# Changing a minibinder against Pseudomonas BamE

The starting design is a 65-residue, three-helix minibinder modelled against Pseudomonas BamE, a subunit of the β-barrel assembly machine. All structures and effects on binding here come from calculation, not experiment.

Target sequence: MIKQSLAFAALLATLGGCATNPENPVDYVTYRHEPLVEQVKIGMTKEQALALGGPASSEMGRTVYPGSCNNYVLNHDGKEQPYYVAFDANDRVQDKGFLTCKEMETNERTKNKL

Starting binder sequence: SDSHLSKKERKEIYRVSKAIVEFMKNNPGGELPKKLRKAFQKLQKKYPKAALEMFGKLLKEAKAQ

In silico complex, binder last:
Amino acid sequence: MIKQSLAFAALLATLGGCATNPENPVDYVTYRHEPLVEQVKIGMTKEQALALGGPASSEMGRTVYPGSCNNYVLNHDGKEQPYYVAFDANDRVQDKGFLTCKEMETNERTKNKL
Amino acid sequence: SDSHLSKKERKEIYRVSKAIVEFMKNNPGGELPKKLRKAFQKLQKKYPKAALEMFGKLLKEAKAQ
């Protein structure tokens, strides 16, 4: 009983408290029907992603890996949530998630410095 | 539905989409003003096909310049 509770705490802390930006898993339920969440897939072109999701709120260049990243602000019943779509050097969707591009870039920098 | 899109609503979709594309062209890397973002999101929610097609068309035309 006590050892299992310490193991759960130790698992959460075993990585030395890495300074990364976690996604909120509830957002995958709340925004599940947003076109960017539901229809944009890894490997799609940037043109296809824009055609499905509409205009980005902003764009930035990536610094850890080549390519670019689009910031979006999703809106479900007035609840706004940042969402990013990251593209590789060939303008293909490489990653996406419930963070800003800046937060995603911080995660990539942290993983590369470990 | 998009099949019942009025002439007035079609003009509004064009106006908002054009303003967004012009902003992106004139402000690379800049943040889209919240007013334009919310205006487009409202049109997209009501007329998803028409709004995305108009934006996509105007964006493609601007990149061809």

The binder sits over a target loop, G54–A56, that runs from a helix into a strand. Binder I20, F40 and F55 gather around target P55, while binder L32 forms a backbone hydrogen bond with target S57. From helix 2, R37 and K45 make salt bridges to target E80 and D77, and Q41 hydrogen-bonds to the backbone of target V73.

Each round changes the baseline, meaning the best design so far, and is compared with it.

## Round 1: G29->S

Binder G29 lies in the loop after helix 1, just grazing target S58 and E59. Following G29->S, the complex is predicted to be much less stable. The variant cannot be placed reliably on the target. Glycine allows backbone angles that serine disfavors, and this loop may need them.

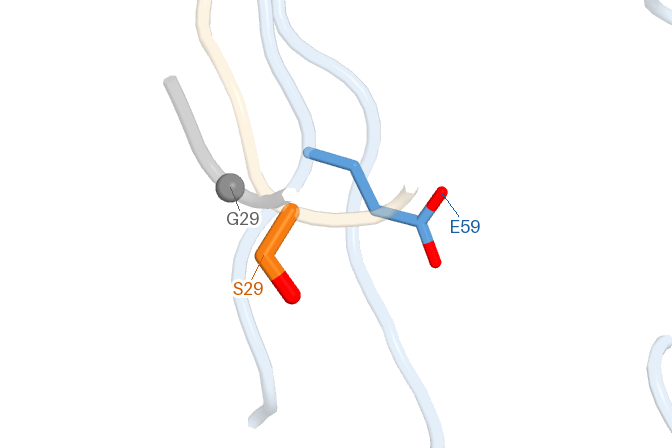
G29->S near target E59, with the old side chain in gray, the new one in orange and target residues in blue. Each close-up shows one of several predicted models, with close polar atoms joined by dashes; the discussion ignores those that don't recur across predictions.

## Round 2: F55->W

Binder F55, on helix 3, rests against target G54 and P55. In predicted binding, F55->W against the baseline gives a large advantage to the baseline. No dependable binding mode emerges, possibly because the double ring is too bulky for the space beside the target loop.

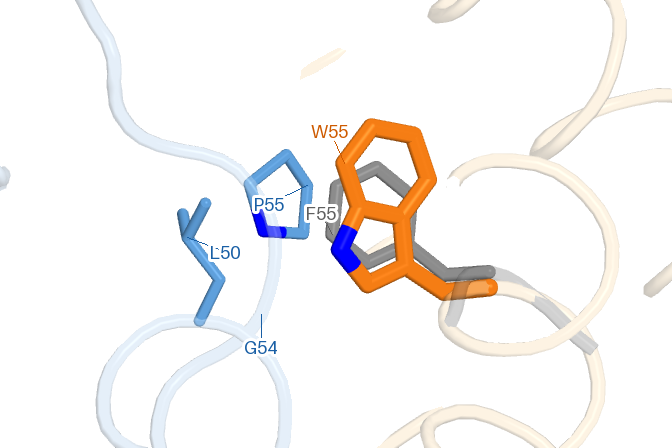
F55->W laid onto the earlier design's pose, with target L50, G54 and P55.

## Round 3: F40->R

Binder F40, on helix 2, leans on target P55. The computed verdict on F40->R is that it is strongly detrimental. The variant's position is uncertain. Aromatic faces suit proline rings, and a flexible, charged chain is probably a poor substitute.

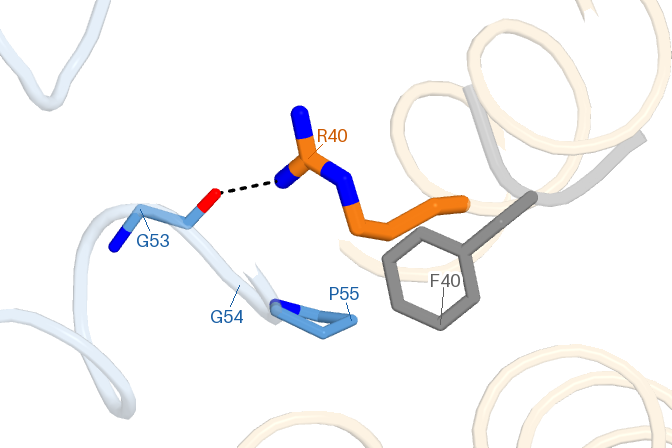
F40->R beside target G53, G54 and P55.

## Round 4: K45->E and L52->F

Binder K45 pairs with target D77, and binder L52, on helix 3, touches the target's own L52. In the presence of both changes, modelled binding appears greatly diminished. There is no trustworthy structure to inspect. Glutamate could repel target D77 and phenylalanine could crowd the target helix, but the two effects cannot be separated.

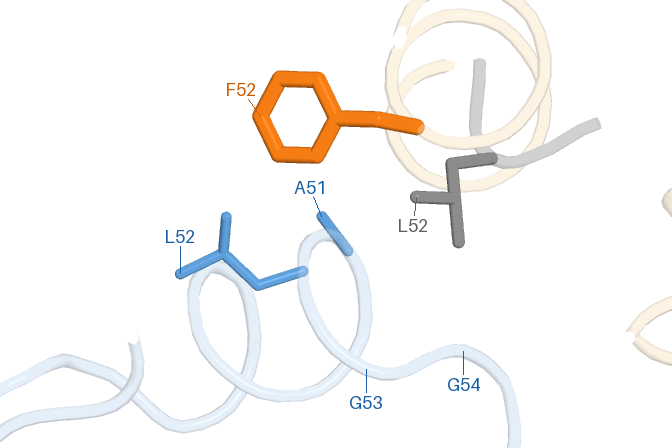
Binder L52->F with target A51, L52, G53 and G54.

## Round 5: L32->I and F55->Y

Binder L32 lies along target S57, backbone bonded to backbone, while binder F55 covers target G54 and P55. After these changes, the binder is predicted to hold the target more loosely than the baseline does. The model settles on no clear placement. Either isoleucine's branch near the backbone or tyrosine's hydroxyl could be responsible.

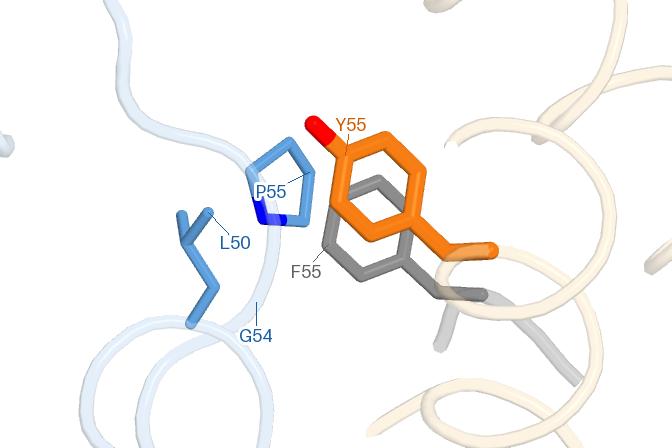
F55->Y with target L50, G54 and P55.

## Round 6: F40->Y and L52->A

Binder F40 contacts target P55, and binder L52 contacts target L52. With F40->Y and L52->A, the binder is expected to bind more tightly, and this variant becomes the baseline.

Y40 spans target G54 and P55, while A52 only brushes target A51 and L52. Binder L32 now reaches target P55, and binder Q44 gains hydrogen bonds to the backbone of target L52 and G53. A smaller residue 52 may let the binder settle closer, or tyrosine may seat it better; neither change can be credited alone.

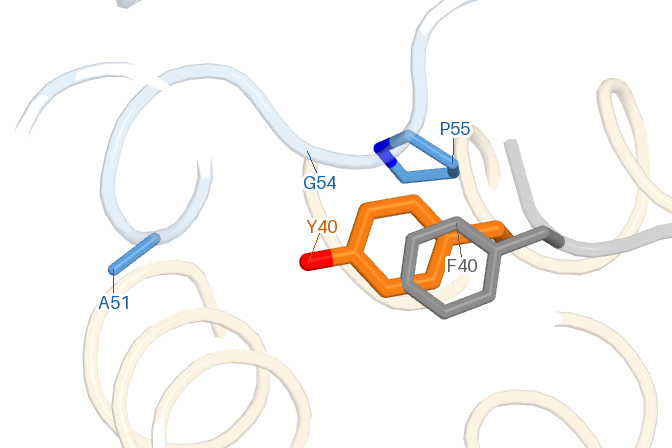
F40->Y with target A51, G54 and P55.

## Round 7: I20->A

Binder I20, on helix 1, presses against target P55. Following I20->A, the complex is predicted to be more stable, and the change is carried forward.

Alanine still touches the proline, and binder M24 now joins it. Binder K45 gains a salt bridge to target E34 and a hydrogen bond to the backbone of target N75. Removing bulk probably lets the proline nestle deeper among the binder's side chains.

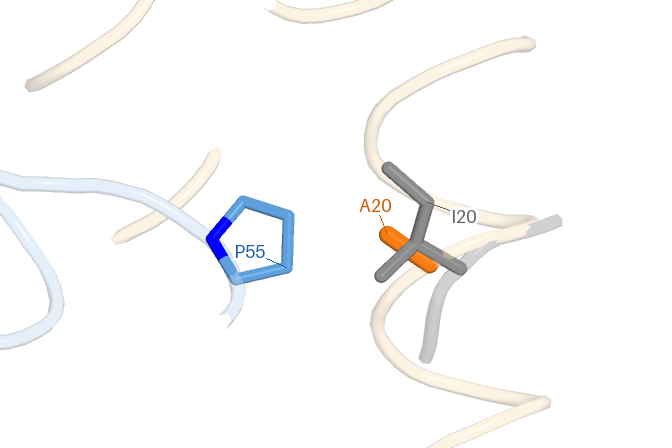
I20->A beside target P55.

## Round 8: F55->Y

In the current baseline, binder F55 contacts target L50, G54 and P55. In predicted binding, F55->Y against the baseline is a tie, so phenylalanine stays.

Tyrosine keeps all three partners, while binder M24 shifts from target P55 to E59. The hydroxyl seems to be tolerated without adding anything. This casts suspicion on L32->I in round 5, although the baseline was different then.

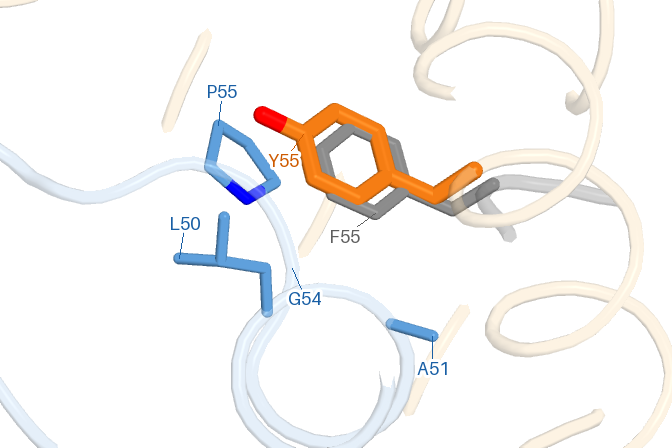
F55->Y with target L50, A51, G54 and P55.

## Round 9: F55->L

Binder F55 bridges the target helix at L50 and the loop at G54 and P55. The computed verdict on F55->L is that it is inconsequential, and the baseline stands.

Leucine contacts target A51 and G54 instead, and the salt bridge from binder K45 to target E34 disappears. The position apparently needs moderate hydrophobic bulk more than it needs a ring.

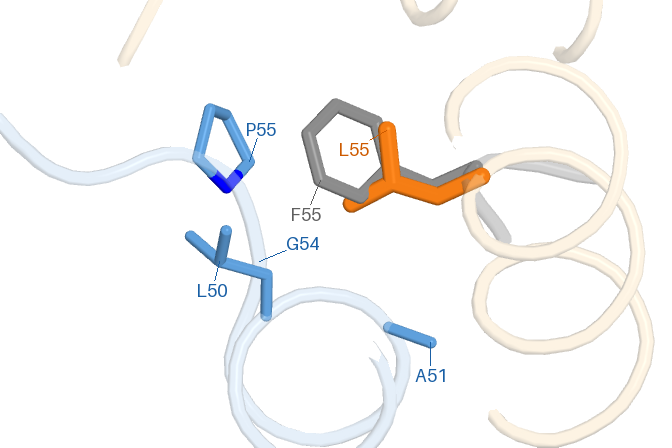
F55->L with target L50, A51, G54 and P55.

## Round 10: E31->R and L59->R

Binder E31, in the loop, skims target S57 and S58, and binder L59, on helix 3, lies against target L50. In the presence of the two arginines, modelled binding appears diminished.

Both keep their predecessors' contacts without gaining a salt bridge, and binder Q44 loses its bond to target G53. A charge beside the nonpolar target L50 may be costly, but neither change is tested alone.

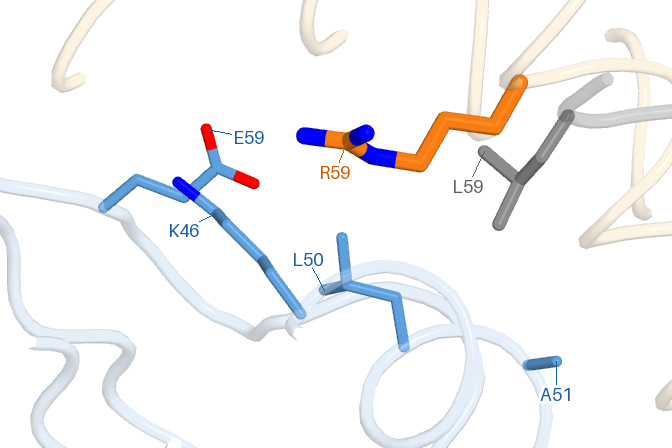
Binder L59->R with target K46, L50, A51 and E59.

## Round 11: Q44->V and K63->R

Binder Q44, on helix 2, hydrogen-bonds to the backbone of target L52 and G53, and binder K63, on helix 3, pairs with target E47. After these changes, the binder is predicted to hold on far more loosely than the baseline does.

Its placement becomes unreliable. Valine's side chain cannot make hydrogen bonds, whereas arginine keeps lysine's charge, so Q44->V is the likelier cause, though this is unproven.

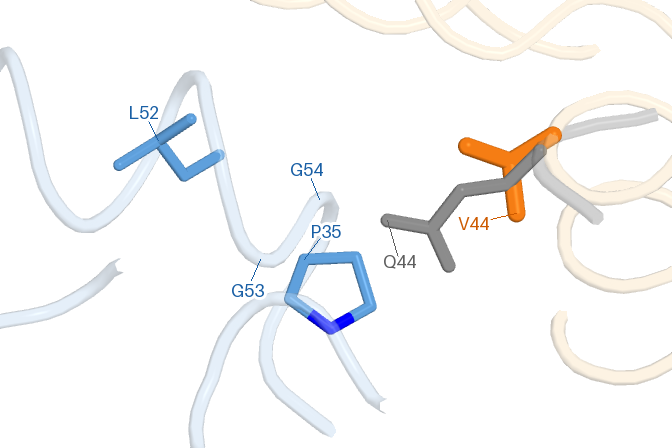
Q44->V with target P35, L52, G53 and G54.

## Round 12: M24->I

Binder M24 reaches from helix 1 to target P55. With M24->I, the binder is expected to bind much less tightly.

Isoleucine still touches the proline, so the contacts do not explain the drop. A stiff, β-branched side chain may fit badly where a long, flexible one can adapt.

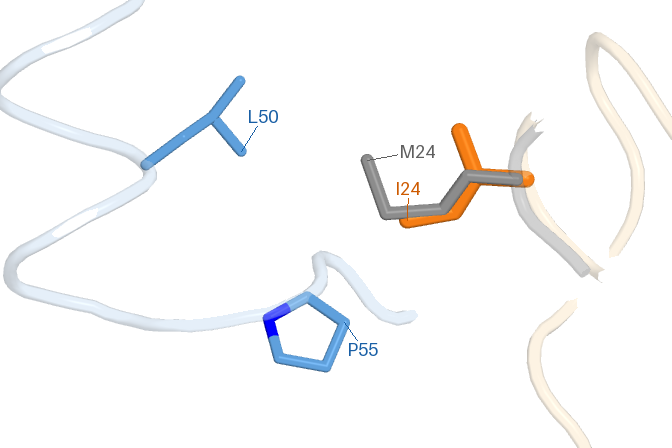
M24->I with target L50 and P55.

## Round 13: A20->V

Binder A20 sits directly against target P55. Following A20->V, the complex is predicted to be much less stable.

Valine keeps that contact, but binder M24 loses the proline and binder K45 loses target E34, undoing two gains from round 7. Both valine and isoleucine fare worse than alanine here, suggesting that branched side chains hold the proline too far out.

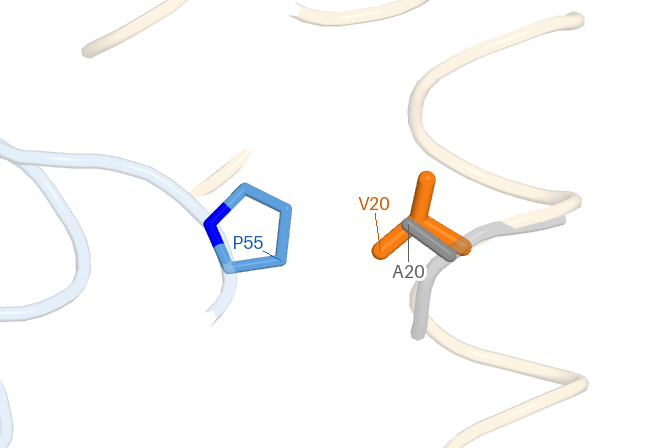
A20->V beside target P55.

## Round 14: Q41->L

Binder Q41, on helix 2, hydrogen-bonds to the backbone of target V73. In predicted binding, Q41->L against the baseline gives the baseline a wide lead.

Leucine makes only glancing contact with target V73. Although similar in size to glutamine, it has no amide, and probably leaves the strand's polar backbone without a partner.

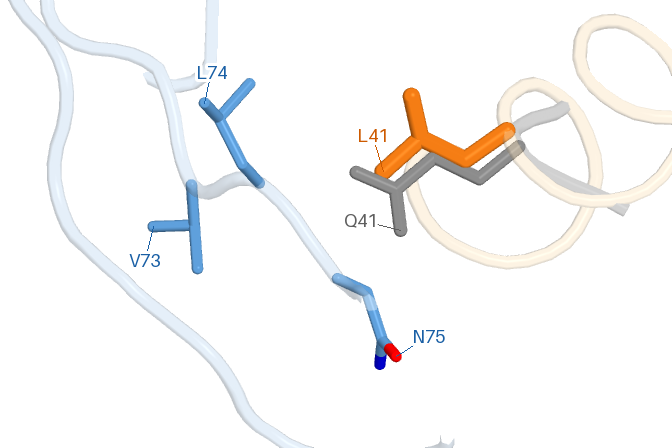
Q41->L with target V73, L74 and N75.

## Round 15: L32->D

Binder L32 contacts target P55 and S57 and forms the backbone hydrogen bond to that serine. The computed verdict on L32->D is that it is severely detrimental.

No convincing complex is obtained. Aspartate could in principle make the same backbone bond, so the likely problem is a charge replacing nonpolar cover for the proline.

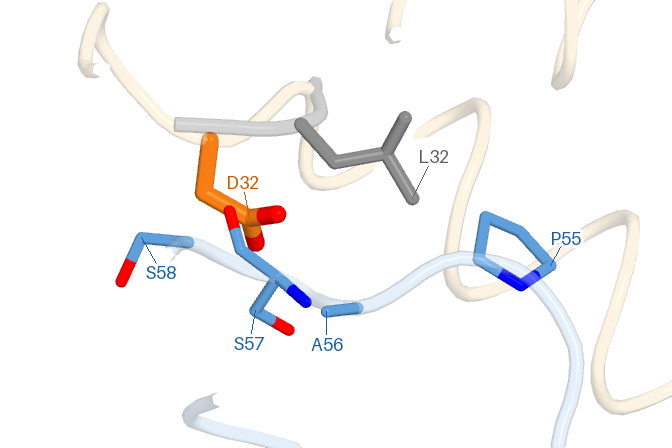
L32->D laid onto the earlier design's pose, with target P55, A56, S57 and S58.

## Round 16: M24->R

Binder M24 makes a nonpolar contact with target P55. In the presence of M24->R, modelled binding appears enhanced, and the variant becomes the baseline.

Arginine hydrogen-bonds to the backbone of target A56 and S57, then lies along target E59 and forms a salt bridge with it. It is long and flexible like methionine, and its charged tip seems well matched to the backbone oxygens and acidic side chain here.

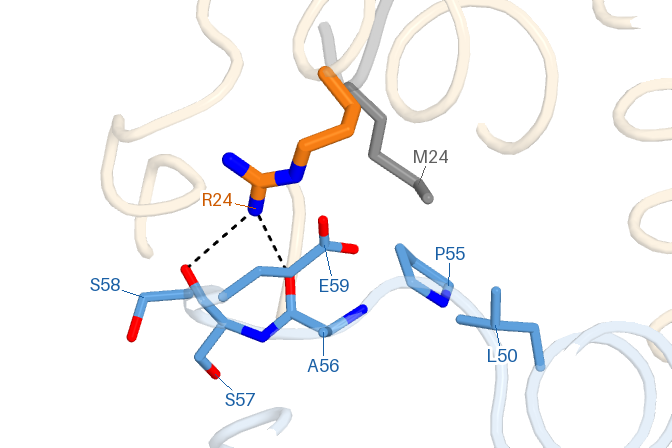
M24->R with target L50, P55, A56, S57, S58 and E59.

## Round 17: A52->V

Binder A52 has only a faint contact with target A51. After A52->V, the binder is predicted to hold on about as tightly as the baseline does, so alanine stays.

Valine makes fuller contact with target A51 and L52. There seems to be room for it, but extra contact here brings no clear benefit.

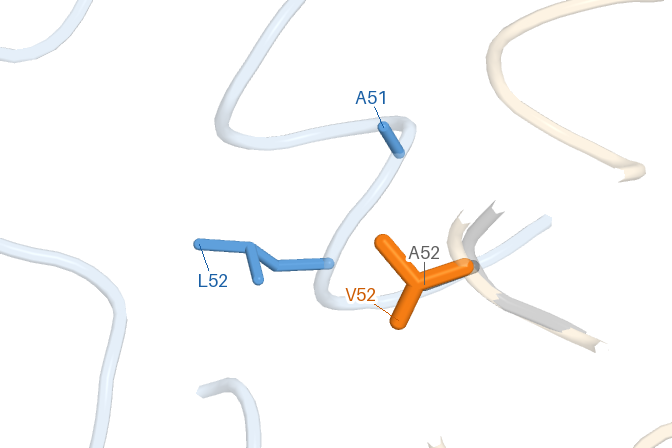
Binder A52->V with target A51 and L52.

## Round 18: R24->Y

Binder R24 engages the backbone of target A56 and S57 and the side chain of target E59. With R24->Y, the binder is expected to bind much less tightly.

Tyrosine touches target P55 and keeps a bond to A56, but loses both S57 and E59. A neutral ring apparently cannot replace arginine's charge and multiple hydrogen-bond donors.

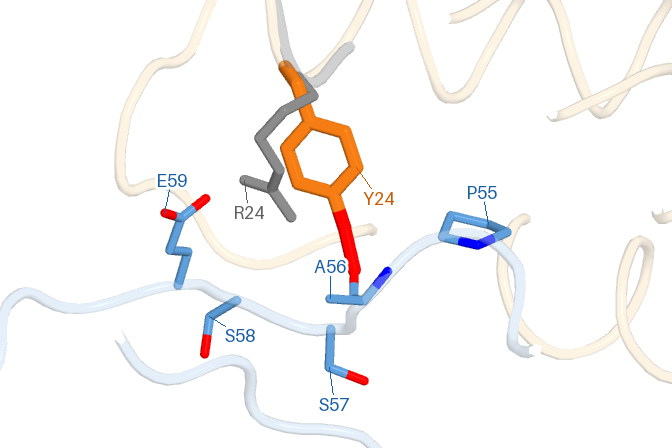
R24->Y with target P55, A56, S57, S58 and E59.

## The final design

The best design is the round 16 variant, carrying I20->A, M24->R, F40->Y and L52->A. It is predicted to bind far better than the start, with a confidently modelled interface.

Final binder sequence: SDSHLSKKERKEIYRVSKAAVEFRKNNPGGELPKKLRKAYQKLQKKYPKAAAEMFGKLLKEAKAQ

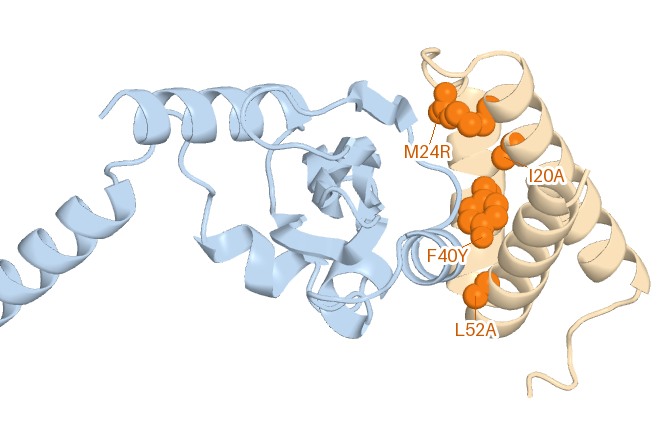
The whole final complex, with the target in pale blue, the binder in pale orange and side chains that differ from the start as orange spheres.

## What this target wants

The predictions favor a snug, largely nonpolar pocket around target G54 and P55. On the binder, that means a small alanine at 20, leucine at 32, an aromatic ring at 40 and a medium-sized hydrophobic residue at 55, where phenylalanine, tyrosine and leucine fare alike. Binder L59 extends this surface to target L50, and position 52 accepts alanine or valine.

Around the pocket, they favor polar groups that meet the target's backbone and acidic residues. Binder R24 serves target A56, S57 and E59, and the backbone of binder L32 pairs with target S57. On helix 2, Q41 bonds to target V73, Q44 to target L52 and G53, and R37 pairs with target E80.

They argue against β-branched residues at binder positions 20 and 24, tyrosine in place of R24, tryptophan at 55, aspartate at 32, arginine at 40 and serine in place of G29. Nonpolar replacements for the two glutamines are also best avoided, with firmer evidence for Q41 than for Q44.